# Nanobody substitutions at a helix-and-loop site of a STAS domain protein

The target is a STAS domain-containing protein from Peterkaempfera, or possibly one domain of it.

Target sequence: MKTLLRRSAEPPEPVYQDGLLQVVRTGHTGRLALRGDVDASNVNRLAGVLSAEARRPADPQGGPGSLHLELSDLEFMDVGGCRLLVHTALALFGDGERRLVLHGLAPHLRRVMRVVGWDRTPGLDIVLDGPYGFPTPSAH

Starting nanobody (VHH) sequence: QVQLQESGGGLVQAGGSLRLSCAASGNISSDSVMGWYRQAPGKEREFVAAILTDTKTVYADSVKGRFTISRDNAKNTVYLQMNSLKPEDTAVYYCASIFDLYWGQGTQVTVSS

Predicted complex (target, then binder):
């Protein structure tokens, strides 16, 4: 657990911030927390942030690893944001079968993903380790 | 409105090959992420392959190395070349515009042992 900074003298420097969205690295490379809102005003910038993080080595002697997103503090995400996450998962899976792991995705967003069939995207894992506590149906 | 029509299915012996085609009509972008899914009797629909807008391709583990997805933008058509077919590849194969949520009607592929 390094997703919550307890005694830091200063907060971690955000990898990206605008008036709606903050993205911070929470511990090791490949773990990001998204806080606030994702909509059309920032989705393309977020795409660049995720792509850049996916390129960073997870291990100094290895290649890039899986990407983990902590979404417990994400207050809003529109369908374009959901599409970005699914596209990111497909791209990661096509590059060495890496995975995009979503932590704390809100139940209504999980339902949207299921209705449109995106929850079964190869490389996408939707896990229930946040405050919502519902099992993820068949996500991979 | 977009319509997707699969063709090229049929009966083939194990070890054989088939090429599926997916012709798109209507206003589908050449940058659309296109894919193939399949559904065997009594099973859930599963992902087979996708071609992203930048010509990157993605495959399910079960078909990697045997299947190839490709795209001909001039013909507005996506292909699935299926080699070294196995009985477990038997399914109805569906073409999809993944993010626009258009689906074809499906084409049956049957692989006999």
């Amino acid at each position: 657990m390094k997703t919550l900074l307890r005694r830091s003298a200063e907060p971690p420097e955000p990898v990206y911030q605008d008036g709606l969205l903050q993205v911070v690295r929470t511990g090791h490379t490949g773990r990001l927390a998204l806080r606030g809102d994702v909509d059309a005003s920032n989705v393309n910038r977020l795409a660049g942030v995720l792509s850049a993080e996916a390129r960073r080595p997870a291990d100094p002697q290895g290649g890039p690893g899986s990407l983990h997103l902590e979404l417990s503090d994400l207050e809003f995400m529109d369908v374009g944001g959901c599409r970005l996450l699914v596209h990111t998962a497909l791209a990661l899976f096509g590059d060495g079968e890496r995975r995009l792991v979503l932590h704390g995705l809100a139940p209504h967003l999980r339902r949207v993903m299921r209705v449109v069939g995106w929850d079964r995207t190869p490389g996408l894992d939707i896990v229930l380790d946040g405050p919502y506590g519902f099992p993820t149906p068949s996500a991979h | 409105q977009v319509q997707l029509q699969e063709s090229g299915g049929g009966l083939v012996q194990a070890g054989g090959s088939l090429r599926l085609s997916c012709a798109a009509s209507g206003n589908i972008s050449s940058d659309s992420v296109m894919g193939w899914y399949r559904q065997a009797p009594g099973k859930e629909r599963e992902f087979v392959a996708a071609i992203l807008t930048d010509t990157k391709t993605v495959y399910a583990d079960s078909v990697k190395g045997r299947f190839t997805i490709s795209r001909d933008n001039a013909k507005n058509t996506v292909y699935l070349q299926m080699n070294s077919l196995k009985p477990e590849d038997t399914a109805v194969y569906y073409c999809a515009s993944i993010f626009d949520l258009y689906w074809g009607q499906g084409t049956q592929v049957t692989v006999s042992s």

The site combines a helical stretch of the target, R83 to G94, with nearby E97 and a largely loop segment from V116 to P122. Residues are numbered sequentially along each chain, not by an antibody scheme. All structures and binding outcomes here are computed, and none has been measured. Each round modifies the template, the best design so far, and is compared with it.

## CDR3 and the CDR2 edge

Round 1 combines D54→P in CDR2 with F99→L in CDR3. Binder D54 has no steady target contact, while F99 lies against target R83, V86, H87, L90 and W118. Computed binding goes up, and both substitutions enter the template.

P54 also stays clear of the target. L99 keeps R83, V86 and H87 and adds a backbone hydrogen bond to R83. Binder K56 reaches target G94, and binder L52 leaves target A91. The smaller leucine may let CDR3 settle closer to the helix, but the proline's share cannot be separated.

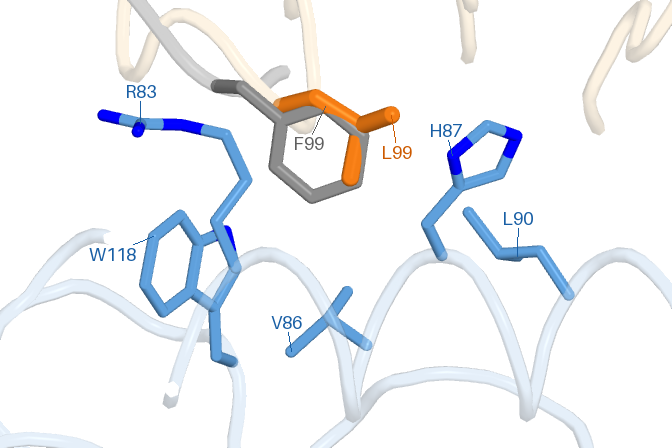
F99→L beside target R83, V86, H87, L90 and W118, with the old side chain gray, the new one orange and target residues blue. Throughout, dashed lines are the polar contacts of just the one model drawn; only those that persist from model to model count as bonds in the text.

Round 2 tests I98→M in CDR3, where the isoleucine makes a backbone hydrogen bond to target W118. Predicted binding drops sharply. No reliable pose emerges, so any reason is tentative: flexible methionine may support the loop less well than branched isoleucine.

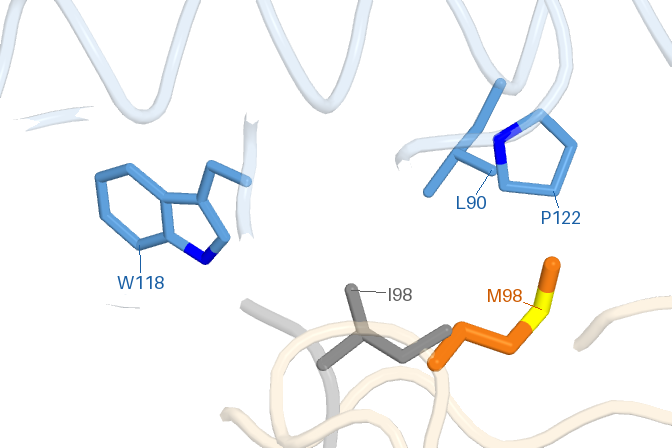
I98→M with target L90, W118 and P122.

Round 3 replaces the same W118-bonded isoleucine through I98→F. This is predicted to weaken binding greatly. The complex again cannot be modelled with confidence, and the ring may be the wrong shape for the available space.

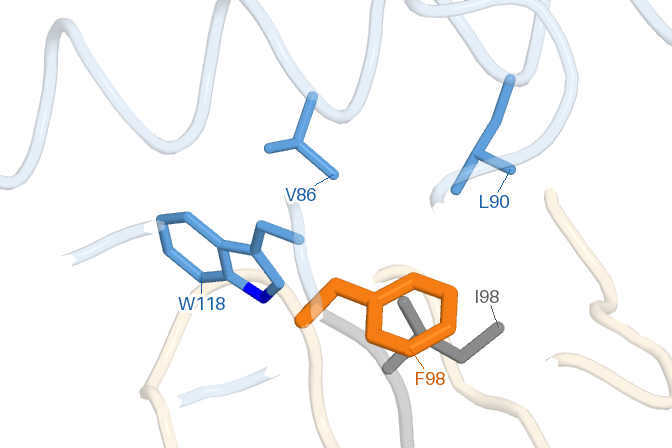
I98→F with target V86, L90 and W118.

Round 4 makes L52→V in CDR2, at a leucine that now rests on target L90. Computed binding is essentially unchanged, and the template keeps leucine. Valine still reaches L90, although binder K56 loses its packing on target G94. A shorter aliphatic side chain appears adequate here.

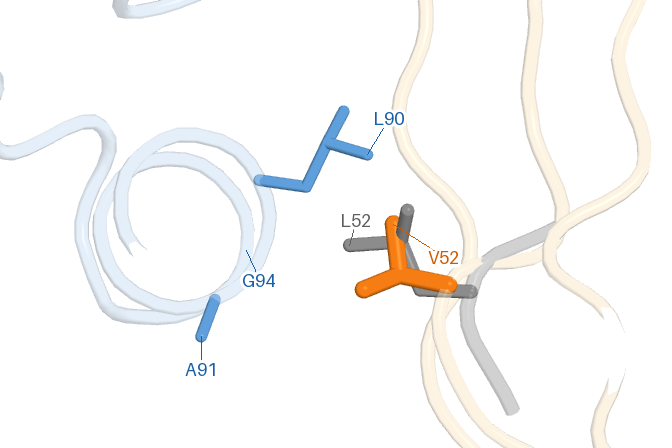
L52→V with target L90, A91 and G94.

Round 5 pairs L52→W with L101→T. Binder L52 contacts target L90, and L101 in CDR3 contacts target V116 and W118. Computed binding goes down. Both new residues keep those partners, so the contacts neither explain the decline nor assign it to one substitution.

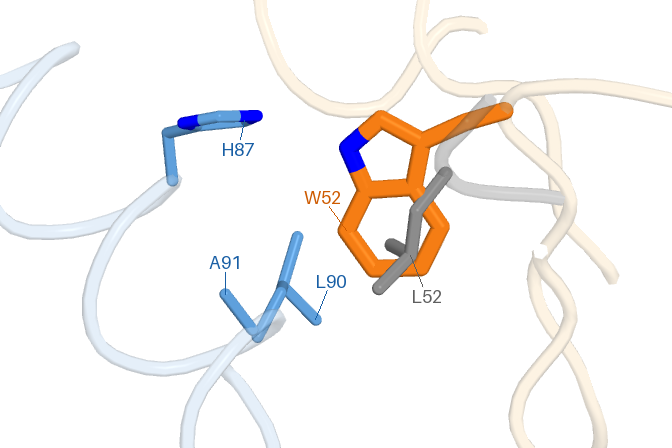
L52→W with target H87, L90 and A91, the old binder overlaid on the new pose.

Round 6 introduces I98→L at the residue whose backbone bonds to target W118. The substitution is predicted to weaken binding. The hydrogen bond survives, which suggests that side-chain shape matters: leucine has the same atoms as isoleucine but branches farther from the backbone.

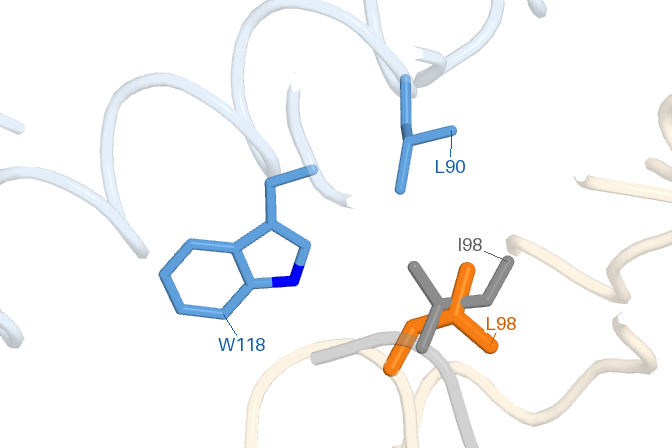
I98→L with target L90 and W118.

Round 7 shortens that isoleucine, still bonded to target W118, with I98→V. Computed binding falls steeply, although the hydrogen bond again persists. Valine branches like isoleucine but is one carbon smaller, so the position seems to need both the length and the branching.

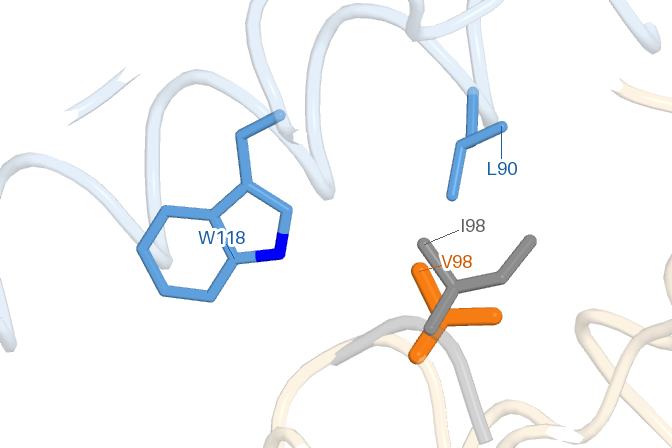
I98→V with target L90 and W118.

## Around target V116 and L90

In round 8, L101→G removes the side chain that lies on target V116 and W118. Computed binding goes up markedly, and G101 joins the template.

The glycine only grazes V116, but the binder's framework gains contacts. Y37 packs against target R120, while W103 hydrogen bonds to the backbone of target V116 and rests on target G117. A side chain at 101 probably holds the framework away from this segment, and glycine's backbone freedom may also help.

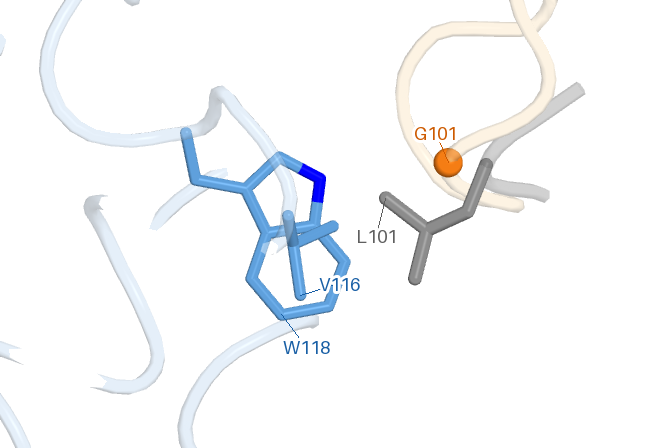
L101→G with target V116 and W118.

Round 9 combines V33→L in CDR1 with L52→V. Binder V33 brushes target L90, and L52 sits against it. The pair is predicted to weaken binding severely, and no dependable pose is found. Because L52→V was neutral on the earlier template, suspicion falls on the larger residue at 33, though it is not tested alone.

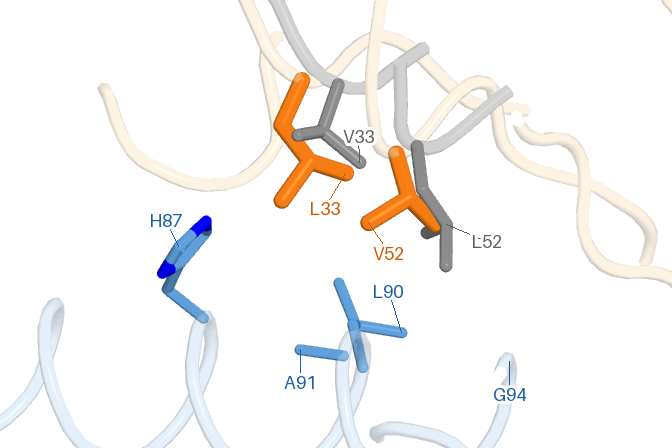
L52→V and V33→L with target H87, L90, A91 and G94.

Round 10 applies K56→S and G101→M. In this template, binder K56 in CDR2 packs on target G94 and hydrogen bonds to its backbone, while G101 is just within reach of target V116. Computed binding goes down by a wide margin.

S56 has no stable contact. M101 lies on target V116 and W118, and binder V58 gains target P122, but binder Y37 and W103 lose their packing on target R120 and G117. Both the lost lysine contacts and renewed bulk at 101 could contribute.

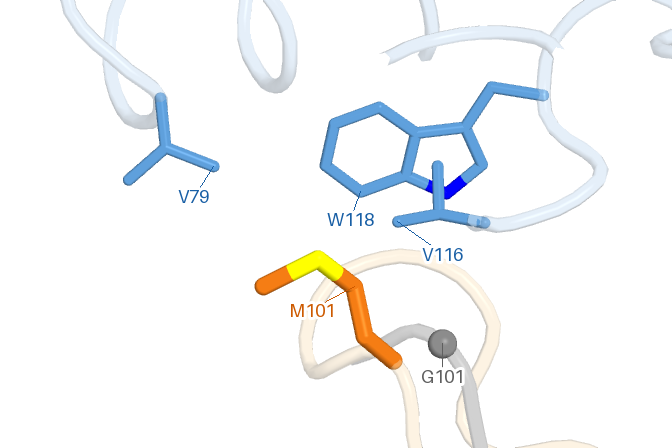
G101→M with target V79, V116 and W118.

Round 11 tests G101→R alone, at the glycine that skims target V116. A large fall in computed binding follows. The pose is too uncertain to interpret, but a long, charged side chain would plausibly obstruct the framework's approach to this largely nonpolar patch.

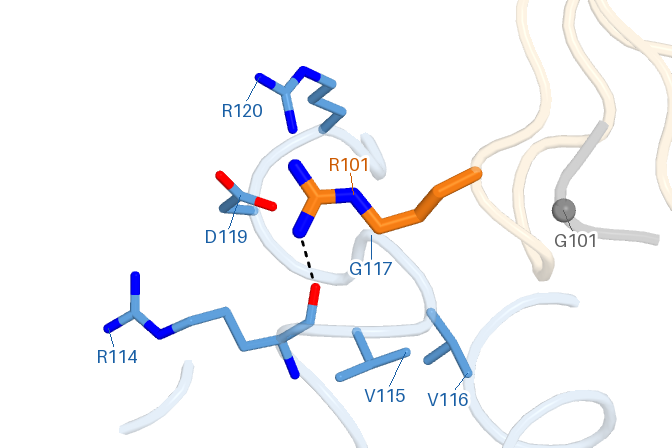
G101→R with target R114, V115, V116, G117, D119 and R120.

## The CDR loops along the helical face

Round 12 makes L52→F and V58→L in CDR2, where the original residues contact target L90 and F93, respectively. Predicted binding is much weaker. Both contacts remain and L58 adds target G94, but binder K56 loses its hydrogen bond to G94. The added bulk, from either substitution, may displace the lysine.

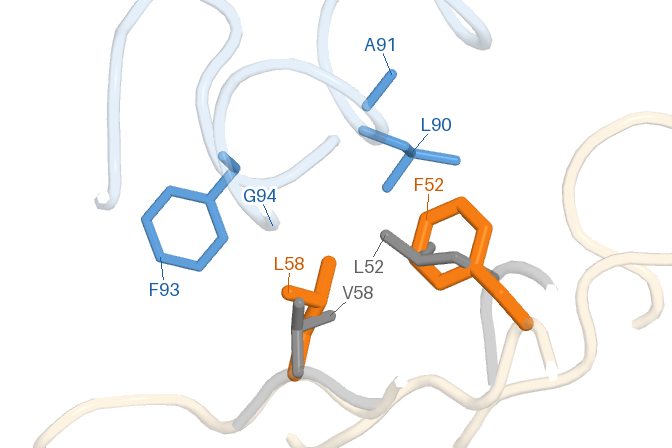
V58→L and L52→F with target L90, A91, F93 and G94.

Round 13 repeats I98→L on the G101 template, where the isoleucine retains its backbone bond to target W118. Computed binding goes down substantially. L98 keeps the bond and packs on target L90 and P122, yet binder W103 loses its packing on target G117. Leucine's shape may shift CDR3 enough to disturb the adjoining framework.

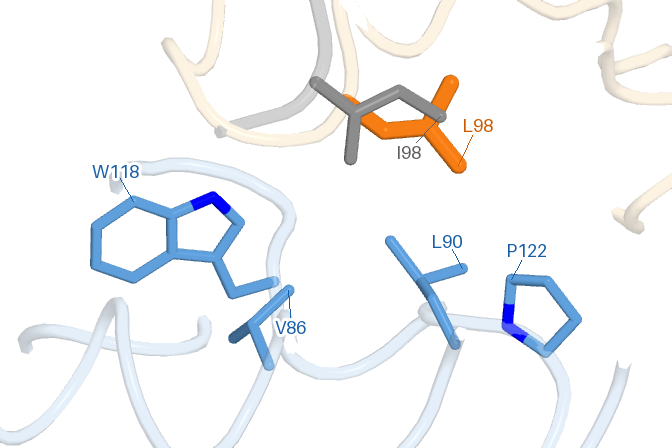
I98→L with target V86, L90, W118 and P122.

Round 14 restores the starting residue with L99→F. The leucine contacts target R83, V86 and H87 and makes a backbone hydrogen bond to R83. The reversal is predicted to weaken binding greatly, leaving no trustworthy pose. This single substitution supports a preference for leucine in the current template, perhaps because the ring is too bulky against the helix.

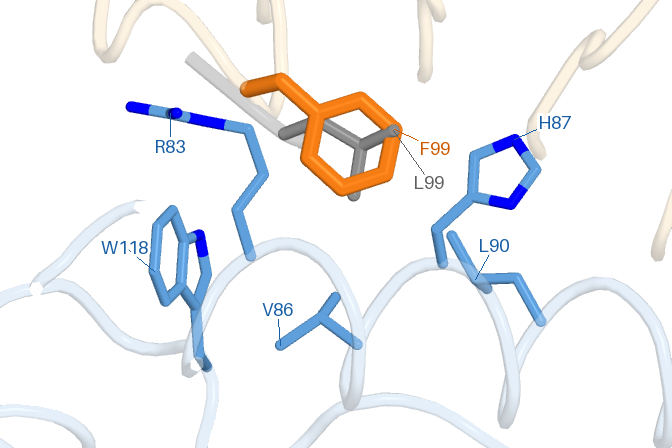
L99→F with target R83, V86, H87, L90 and W118.

Round 15 couples Y59→I in CDR2 with G101→A. Binder Y59 lightly touches target F93 and E97, as G101 does target V116. Computed binding goes down. I59 makes no steady contact, and A101 packs on target W118. Even a methyl group at 101 may be unfavorable, but losing the tyrosine could also be responsible.

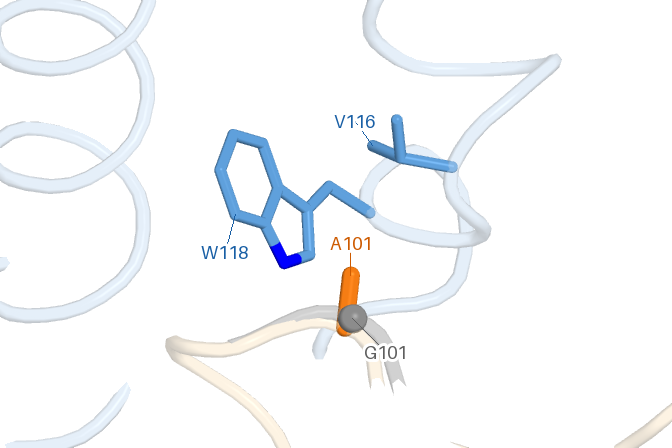
G101→A with target V116 and W118.

Round 16 brings together Y59→M and L99→E. Binder Y59 sits at the edge of target F93 and E97, while L99 engages target R83, V86 and H87. Predicted binding declines steeply, and the binder cannot be placed reliably. Despite the nearby arginine, a charged glutamate may be poorly suited to packing on V86, although the two substitutions cannot be disentangled.

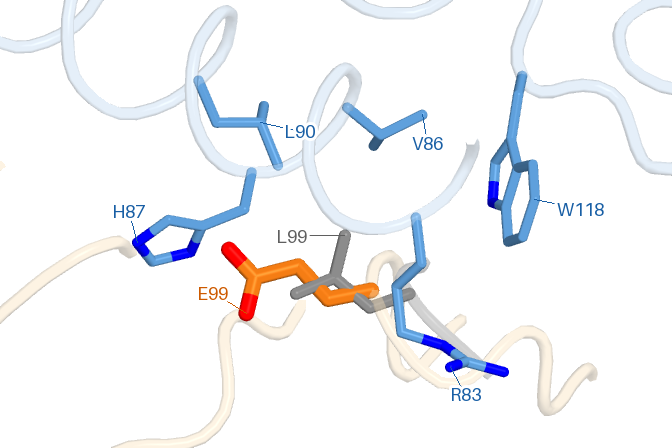
L99→E with target R83, V86, H87, L90 and W118.

Round 17 makes V33→P in CDR1, where the valine only brushes target L90. This is predicted to strengthen binding, and the template takes P33. Proline packs properly against L90. Its compact ring probably supplies nonpolar surface without crowding, and may also stiffen the loop.

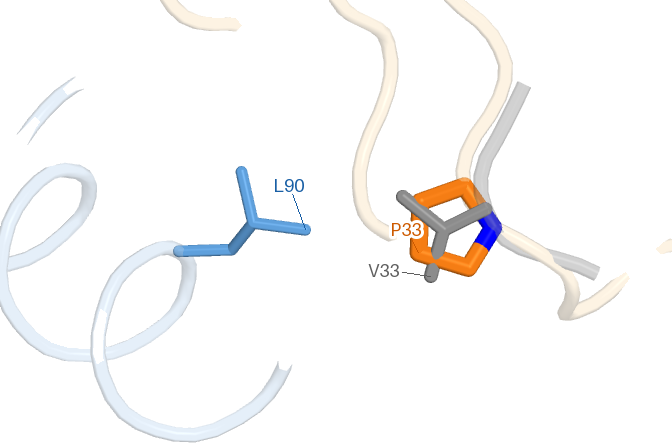
V33→P with target L90.

## The resulting interface

The best design is that of round 17, carrying V33→P, D54→P, F99→L and L101→G. Its interface is modelled with confidence, and its computed binding is far stronger than that of the starting nanobody.

Final sequence: QVQLQESGGGLVQAGGSLRLSCAASGNISSDSPMGWYRQAPGKEREFVAAILTPTKTVYADSVKGRFTISRDNAKNTVYLQMNSLKPEDTAVYYCASILDGYWGQGTQVTVSS

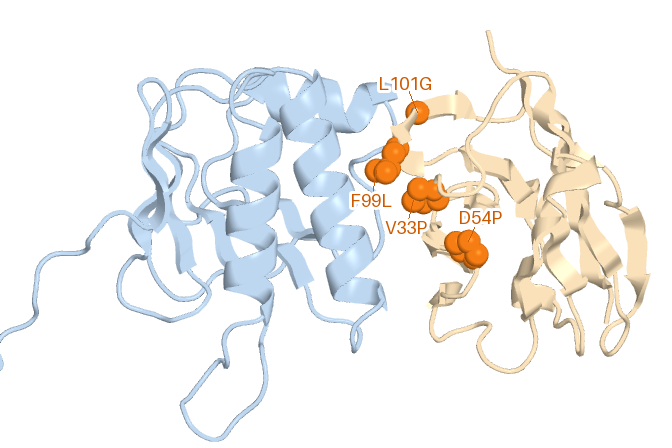
The whole final complex, with the target pale blue, the binder pale orange and side chains that differ from the start as orange spheres.

Against the target helix, the predictions favor compact nonpolar side chains. Binder P33, L52 and I98 gather around target L90, and binder L99 covers target R83, V86 and H87. Position 98 is particularly selective, with isoleucine preferred over methionine, phenylalanine, leucine and valine, whereas position 52 can tolerate valine. Binder V58 rests on target F93, and K56 reaches the backbone of target G94. The contribution of P54 remains unresolved.

Beside target V116, the predictions favor glycine at 101, which appears to let binder W103 and Y37 meet target V116, G117 and R120. The framework also packs F47 on target P122 and forms salt bridges from E44 to target R120 and from K64 to target E97. These persist from the start without being tested, as does the like-charge pairing of binder D61 with target E97.

The predictions argue against a side chain at 101, an aromatic ring at 98 or 99, and replacing I98 even with a close relative. Less certainly, since the evidence comes from paired substitutions, they disfavor added bulk at 33, 52 or 58, a negative charge at 99, and the loss of K56 or Y59.